# Fitting a minibinder to the chaperone NapD

The binder covers a face of Thalassotalea NapD built mostly from beta strands, where valines and tyrosines lie among polar and charged side chains. The 68-residue minibinder meets it with a helix, the preceding loop and part of a strand. All structures here are models, so every effect on binding is a prediction rather than a measurement.

Target sequence: MNNVEYHVASFVAHVMPEDIDELSELINLQQGGQVHAVSEDGKIVFTIEASSHKAVDHLIAPIQIHKKVMSLSPVYHQYLNEQQAS

Starting binder: MVEFEYEGAKISAELLKDGRVKVNIDGEPLPPRKVNIEDPDLLEDKLASVGIAVYKVYKRAKELKANQ

Structure prediction before any mutation:
Amino acid sequence: MNNVEYHVASFVAHVMPEDIDELSELINLQQGGQVHAVSEDGKIVFTIEASSHKAVDHLIAPIQIHKKVMSLSPVYHQYLNEQQAS
Amino acid sequence: MVEFEYEGAKISAELLKDGRVKVNIDGEPLPPRKVNIEDPDLLEDKLASVGIAVYKVYKRAKELKANQ
């Protein structure tokens, strides 16, 4: 693995309103996870930053399988090859 | 179309007729991006998430160039 990459993927998760704080904390505790917005009806907008597509998938997995997460919608995924920029 | 401030940057994201999203950061238009927005549910939130993701990559790229 000689590539250095920077990946950002965005998602919207849907949880019950009473579970917003718990799931937001879970997301923010992921290395590279960051919650940006929540809505009254339980929608959580967040991003995952990681060094590869597989790393994004590994970071999202505990959120995707969480029993309190009713749905998880991937919205966008972009990466940058940092080796060329340095 | 949504407009907001994030980390001191003014970000806009607009859903185009062809389904791509056009992001503008501090007045600089960026190439439109292909996204997964197939229905209007949470459209503004989804657009904001695209804008933030594009901004993070944009900022990272500028930081790398500044360190050349």

Each step mutates the running best, initially the starting binder, and is compared with it.

## 1. Positions 42 and 57

Problem: What do L to F at position 42 and V to I at position 57 do to affinity?

Solution: They raise predicted affinity, and both carry forward. In the binder's loop, F42 keeps leucine's contact with target K43 and adds S39. On the helix, I57 retains target Y6, V8 and Q78 and also reaches Y79 and L80. Larger hydrophobic side chains plausibly cover more surface, though this step cannot divide the credit.

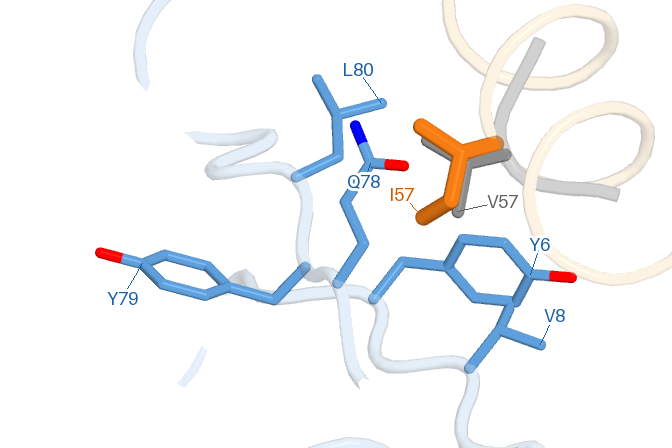
V to I at position 57 near target Y6, V8, Q78, Y79 and L80, with the old side chain gray, the new orange and target residues blue. Dashes in these pictures mark polar contacts in a single prediction; the text follows the consensus of the predictions, so the two can differ.

## 2. Positions 33 and 56

Problem: Should we worry about R to M at position 33 with K to G at position 56?

Solution: Yes, binding is predicted to worsen sharply. Loop residue 33 still touches target Y76. Glycine, however, gives up lysine's packing on target V8, hydrogen bond to Q34 and salt bridge with E49, and may loosen the helix. It is the likelier cause, but is not tested alone.

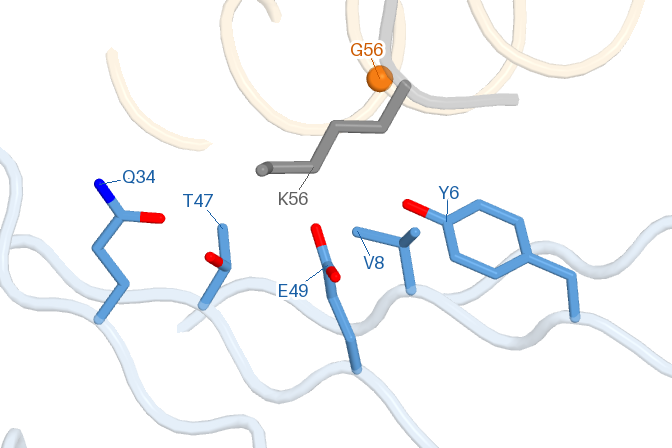
K to G at position 56, with target V8, Q34 and E49.

## 3. Position 33

Problem: Does the binder bind better with R to P at position 33?

Solution: No, the prediction is worse. Proline rests on target Y76 as arginine does, but binder K46 loses target V12 and binder V50 loses Y76. Its rigid ring may reshape the loop and shift the helix.

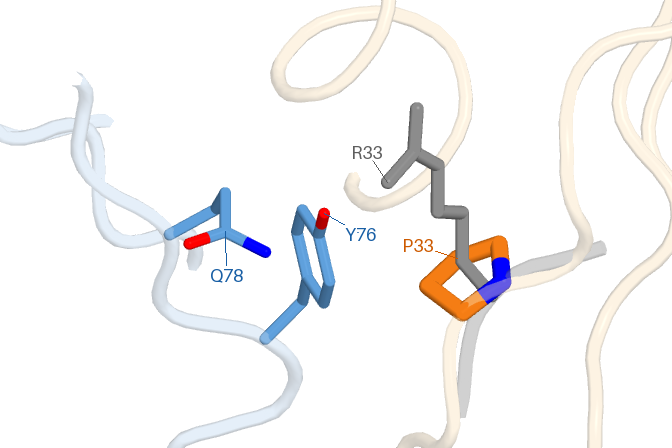
R to P at position 33, with target Y76 and Q78.

## 4. Positions 36 and 56

Problem: With N to F at position 36 and K to N at position 56, is the binder better, worse or equivalent?

Solution: Equivalent in the model, so neither is kept. Loop residue 36 hydrogen-bonds to target V75 backbone to backbone, and phenylalanine preserves that. N56 loses target Q34 but keeps V8 and trades the E49 salt bridge for a hydrogen bond. The charge seems dispensable, unless F36 compensates.

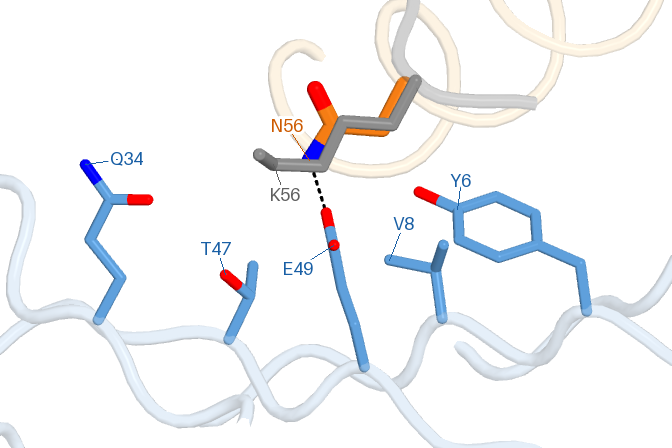
K to N at position 56, with target V8, Q34 and E49.

## 5. Positions 34 and 52

Problem: What are K to F at position 34 and I to D at position 52 likely to do?

Solution: They are expected to diminish binding. Loop residue 34 only grazes target Y76 either way. Helix residue 52 still meets target H36, but binder Y6 loses both H36 and Q34. A carboxylate may suit this spot poorly, though the two effects are not separated.

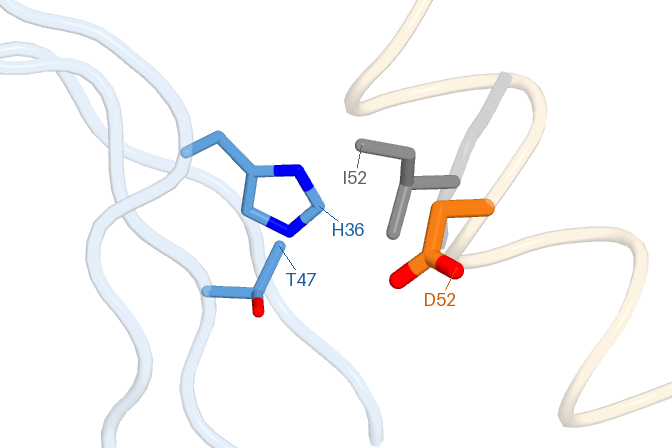
I to D at position 52, with target H36 and T47.

## 6. Position 35

Problem: What does V to I at position 35 do to affinity?

Solution: It leaves predicted affinity about unchanged and is not kept. Valine skims target V75 and Y76, whereas isoleucine settles against Y76. Nearby, binder R33 gains a hydrogen bond to Y76 while binder I37 loses V75, so the loop's gains and losses may cancel.

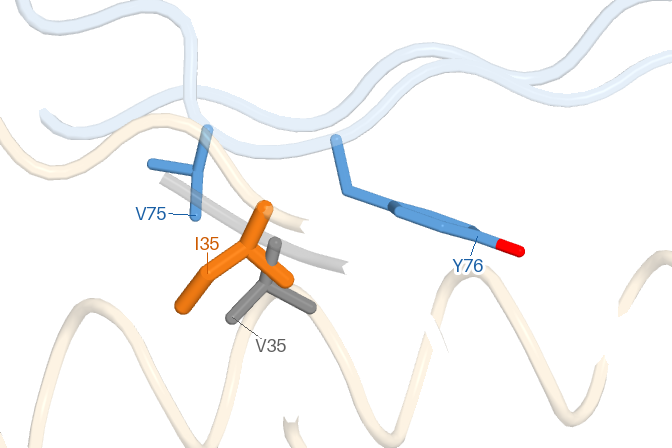
V to I at position 35, with target V75 and Y76.

## 7. Position 6

Problem: Is Y to F at position 6 cause for concern?

Solution: No, it is predicted to enhance binding, and it joins the running best. This strand residue loses its hydrogen bond to target Q34 but keeps its ring against H36. Elsewhere, binder D45 gains a salt bridge with target K43, and binder S49 a backbone hydrogen bond to S10. Removing the hydroxyl may let the helix seat better.

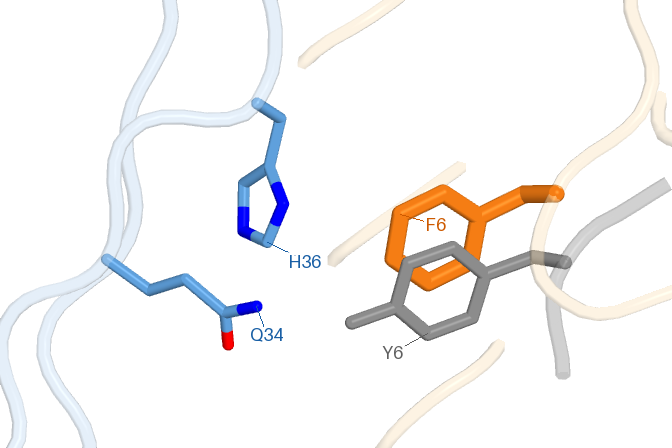
Y to F at position 6, with target Q34 and H36.

## 8. Position 42

Problem: Does F to L at position 42 make the binder bind better?

Solution: No, modelled binding is worse. Phenylalanine now spans target V12, H14 and K43, whereas leucine reaches only K43. Binder D45 also loses its salt bridge, and binder K46 loses target V12. This lone reversal shows that F42 contributes, probably through its reach.

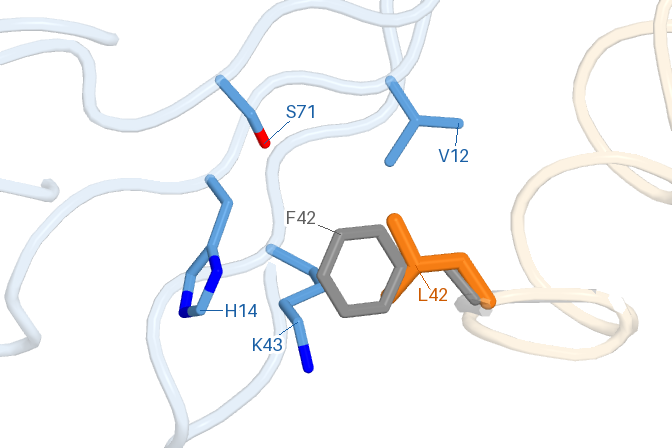
F to L at position 42, with target V12, H14 and K43.

## 9. Position 50

Problem: Does V to W at position 50 give a better, worse or equivalent binder?

Solution: A far worse one, by prediction. On the helix, tryptophan adds target V75 to valine's contact with Y76. But binder N36 and I37 both leave V75, and the backbone hydrogen bond there disappears. The bulky ring appears to push the loop away.

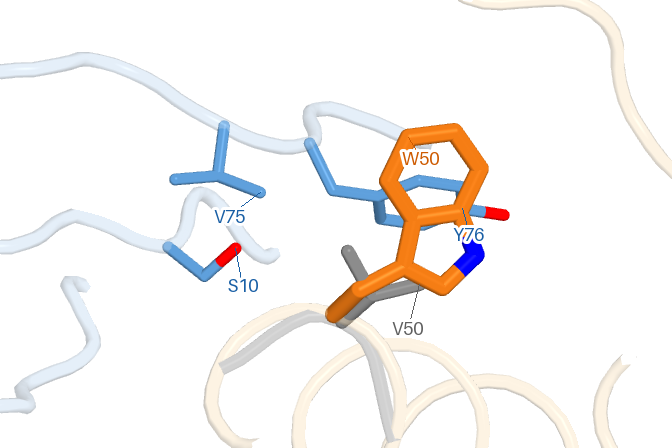
V to W at position 50, with target S10, V75 and Y76.

## 10. Position 52

Problem: What is I to T at position 52 likely to do?

Solution: It is expected to diminish binding greatly. Threonine still touches target H36, but binder F42 loses H14, and binder D45 loses packing on V12 and K43. Binder D41 gains a salt bridge with target K43 yet nears the like-charged target D41. Together with the aspartate result, this suggests that a hydrophobic residue at 52 helps position the helix.

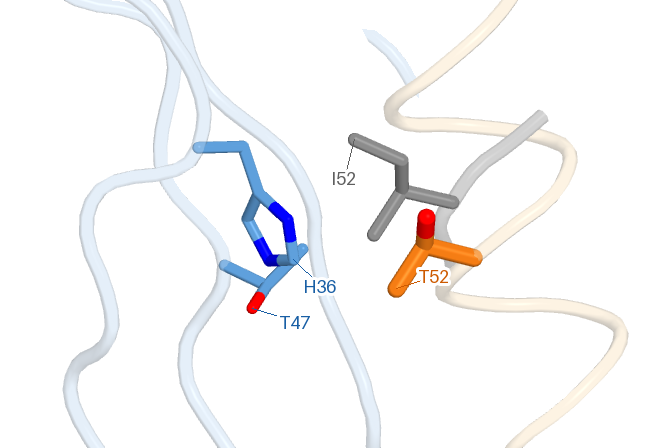
I to T at position 52, with target H36 and T47.

## 11. Positions 33 and 45

Problem: How do R to Y at position 33 and D to E at position 45 affect affinity?

Solution: They lower predicted affinity steeply. Y33 stays on target Y76, and helix residue E45 keeps aspartate's contacts with target V12, V45 and K43, including the salt bridge. Binder S49 loses its backbone hydrogen bond and binder V50 loses Y76, but these changes hardly explain so large a drop.

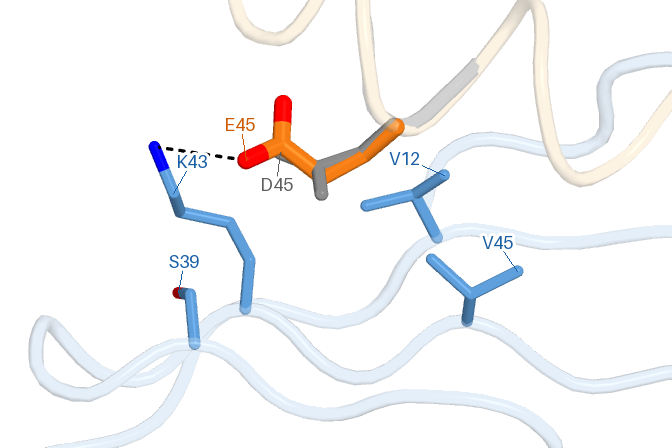
D to E at position 45, with target V12, K43 and V45.

## 12. Positions 42 and 64

Problem: Should F to M at position 42 with L to V at position 64 worry us?

Solution: No, predicted binding is about the same, and the running best stands. M42 loses target H14 but keeps K43 and, unlike leucine, V12. Binder D45 loses its salt bridge, while V64, near the helix end, still touches target E82. Reaching V12 may matter more than having a ring.

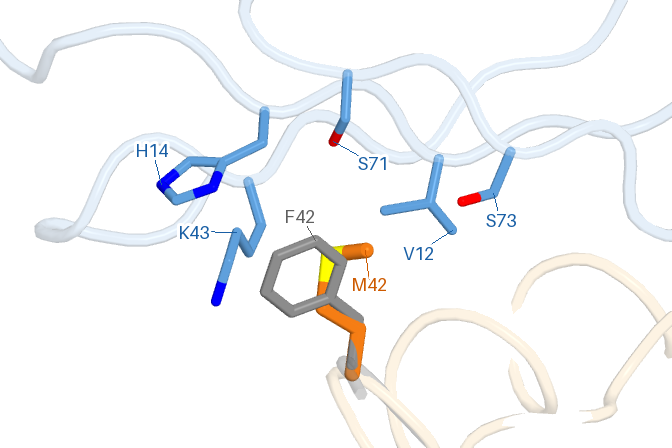
F to M at position 42, with target V12, H14 and K43.

## 13. Position 49

Problem: Is binding better with S to H at position 49?

Solution: No, it is predicted to be much worse. Serine's hydrogen bonds to target S10 give way to packing on S10, V45, F46 and T47 and a hydrogen bond to the F46 backbone. Binder I37, F42 and D45 lose target V75, H14 and V12 respectively. Histidine probably crowds this part of the helix.

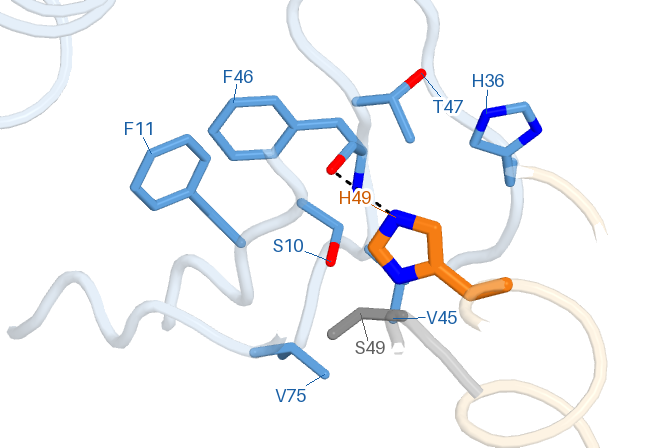
S to H at position 49, with target S10, V45, F46 and T47.

## 14. Positions 34 and 42

Problem: Better, worse or equivalent: K to R at position 34 with F to L at position 42?

Solution: Worse in the model. Arginine, like lysine, scarcely reaches target Y76. Leucine again loses target V12 and H14, and binder D45 loses K43. Since leucine alone is unfavorable in step 8, it could account for this result.

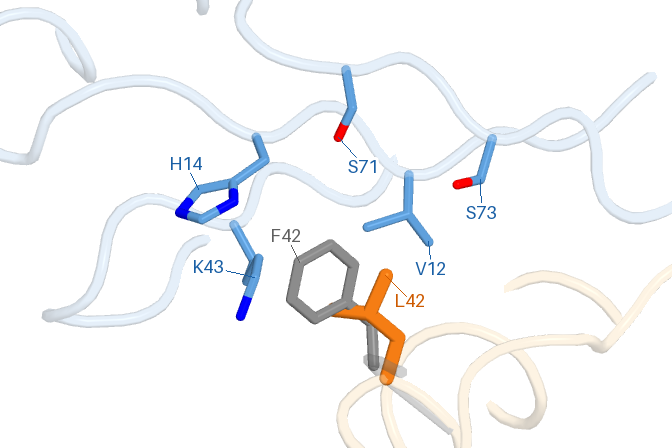
F to L at position 42, with target V12, H14 and K43.

## 15. Positions 33 and 45

Problem: What is the likely effect of R to N at position 33 with D to A at position 45?

Solution: They are predicted to weaken binding. N33 adds a hydrogen bond to target Y76, but A45 cannot form the K43 salt bridge and only brushes target V12 and V45. Lost packing may matter, since step 12 tolerates losing the bridge, though neither mutation is isolated.

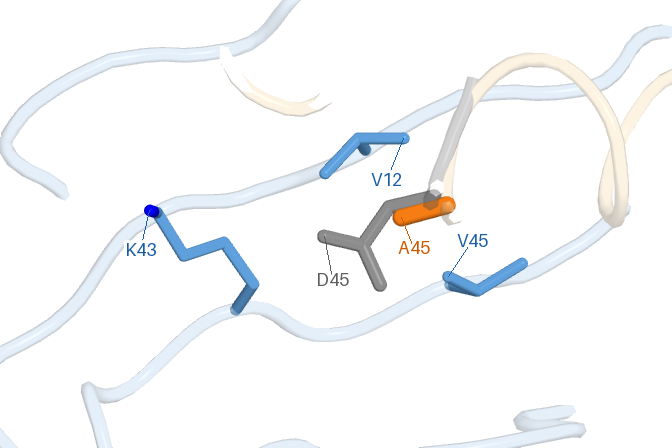
D to A at position 45, with target V12, K43 and V45.

## 16. Positions 37 and 49

Problem: What do I to M at position 37 and S to T at position 49 do to affinity?

Solution: They lower predicted affinity. In the loop, methionine largely gives up isoleucine's contact with target V75. T49 keeps the backbone hydrogen bond to target S10 but loses the other, adding packing on S10 and V75 and a bond to the F46 backbone. Either looser loop packing or crowding at 49 could be responsible.

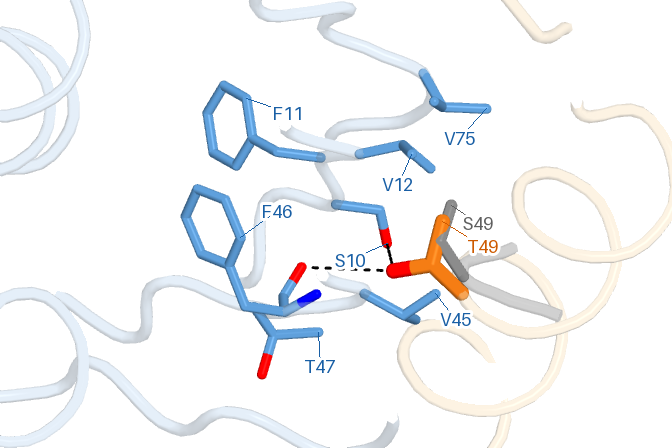
S to T at position 49, with target S10, F46 and V75.

## What this target wants

The overall best design, reached in step 7, carries F6, F42 and I57. It is predicted to bind far better than the start, with a confidently modelled interface.

Final binder: MVEFEFEGAKISAELLKDGRVKVNIDGEPLPPRKVNIEDPDFLEDKLASVGIAVYKIYKRAKELKANQ

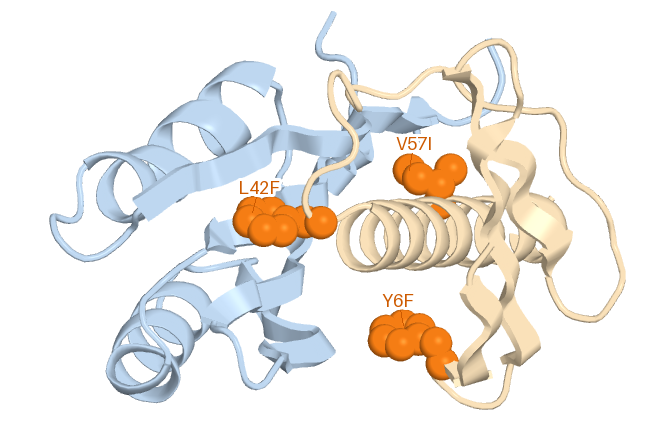
The final complex, with the target pale blue, the binder pale orange and side chains that differ from the start as orange spheres.

The predictions favor hydrophobic side chains matched to the available space: F6 and I52 against target H36, and F42 across target V12, H14 and K43, where methionine may also serve. I57 covers the patch around target V8 and L80, although its separate contribution is untested.

They favor compact residues at binder 49 and 50, with serine bonding to target S10 and valine against Y76, leaving room for the backbone of binder 36 to pair with target V75. Binder D45 and K56 complement target K43 and E49, though neither salt bridge appears essential.

The models argue against bulk at binder 49 or 50, polar residues at 52, leucine at 42 and, less certainly, glycine at 56. Every design replacing binder R33 fares worse, but only proline is tested alone.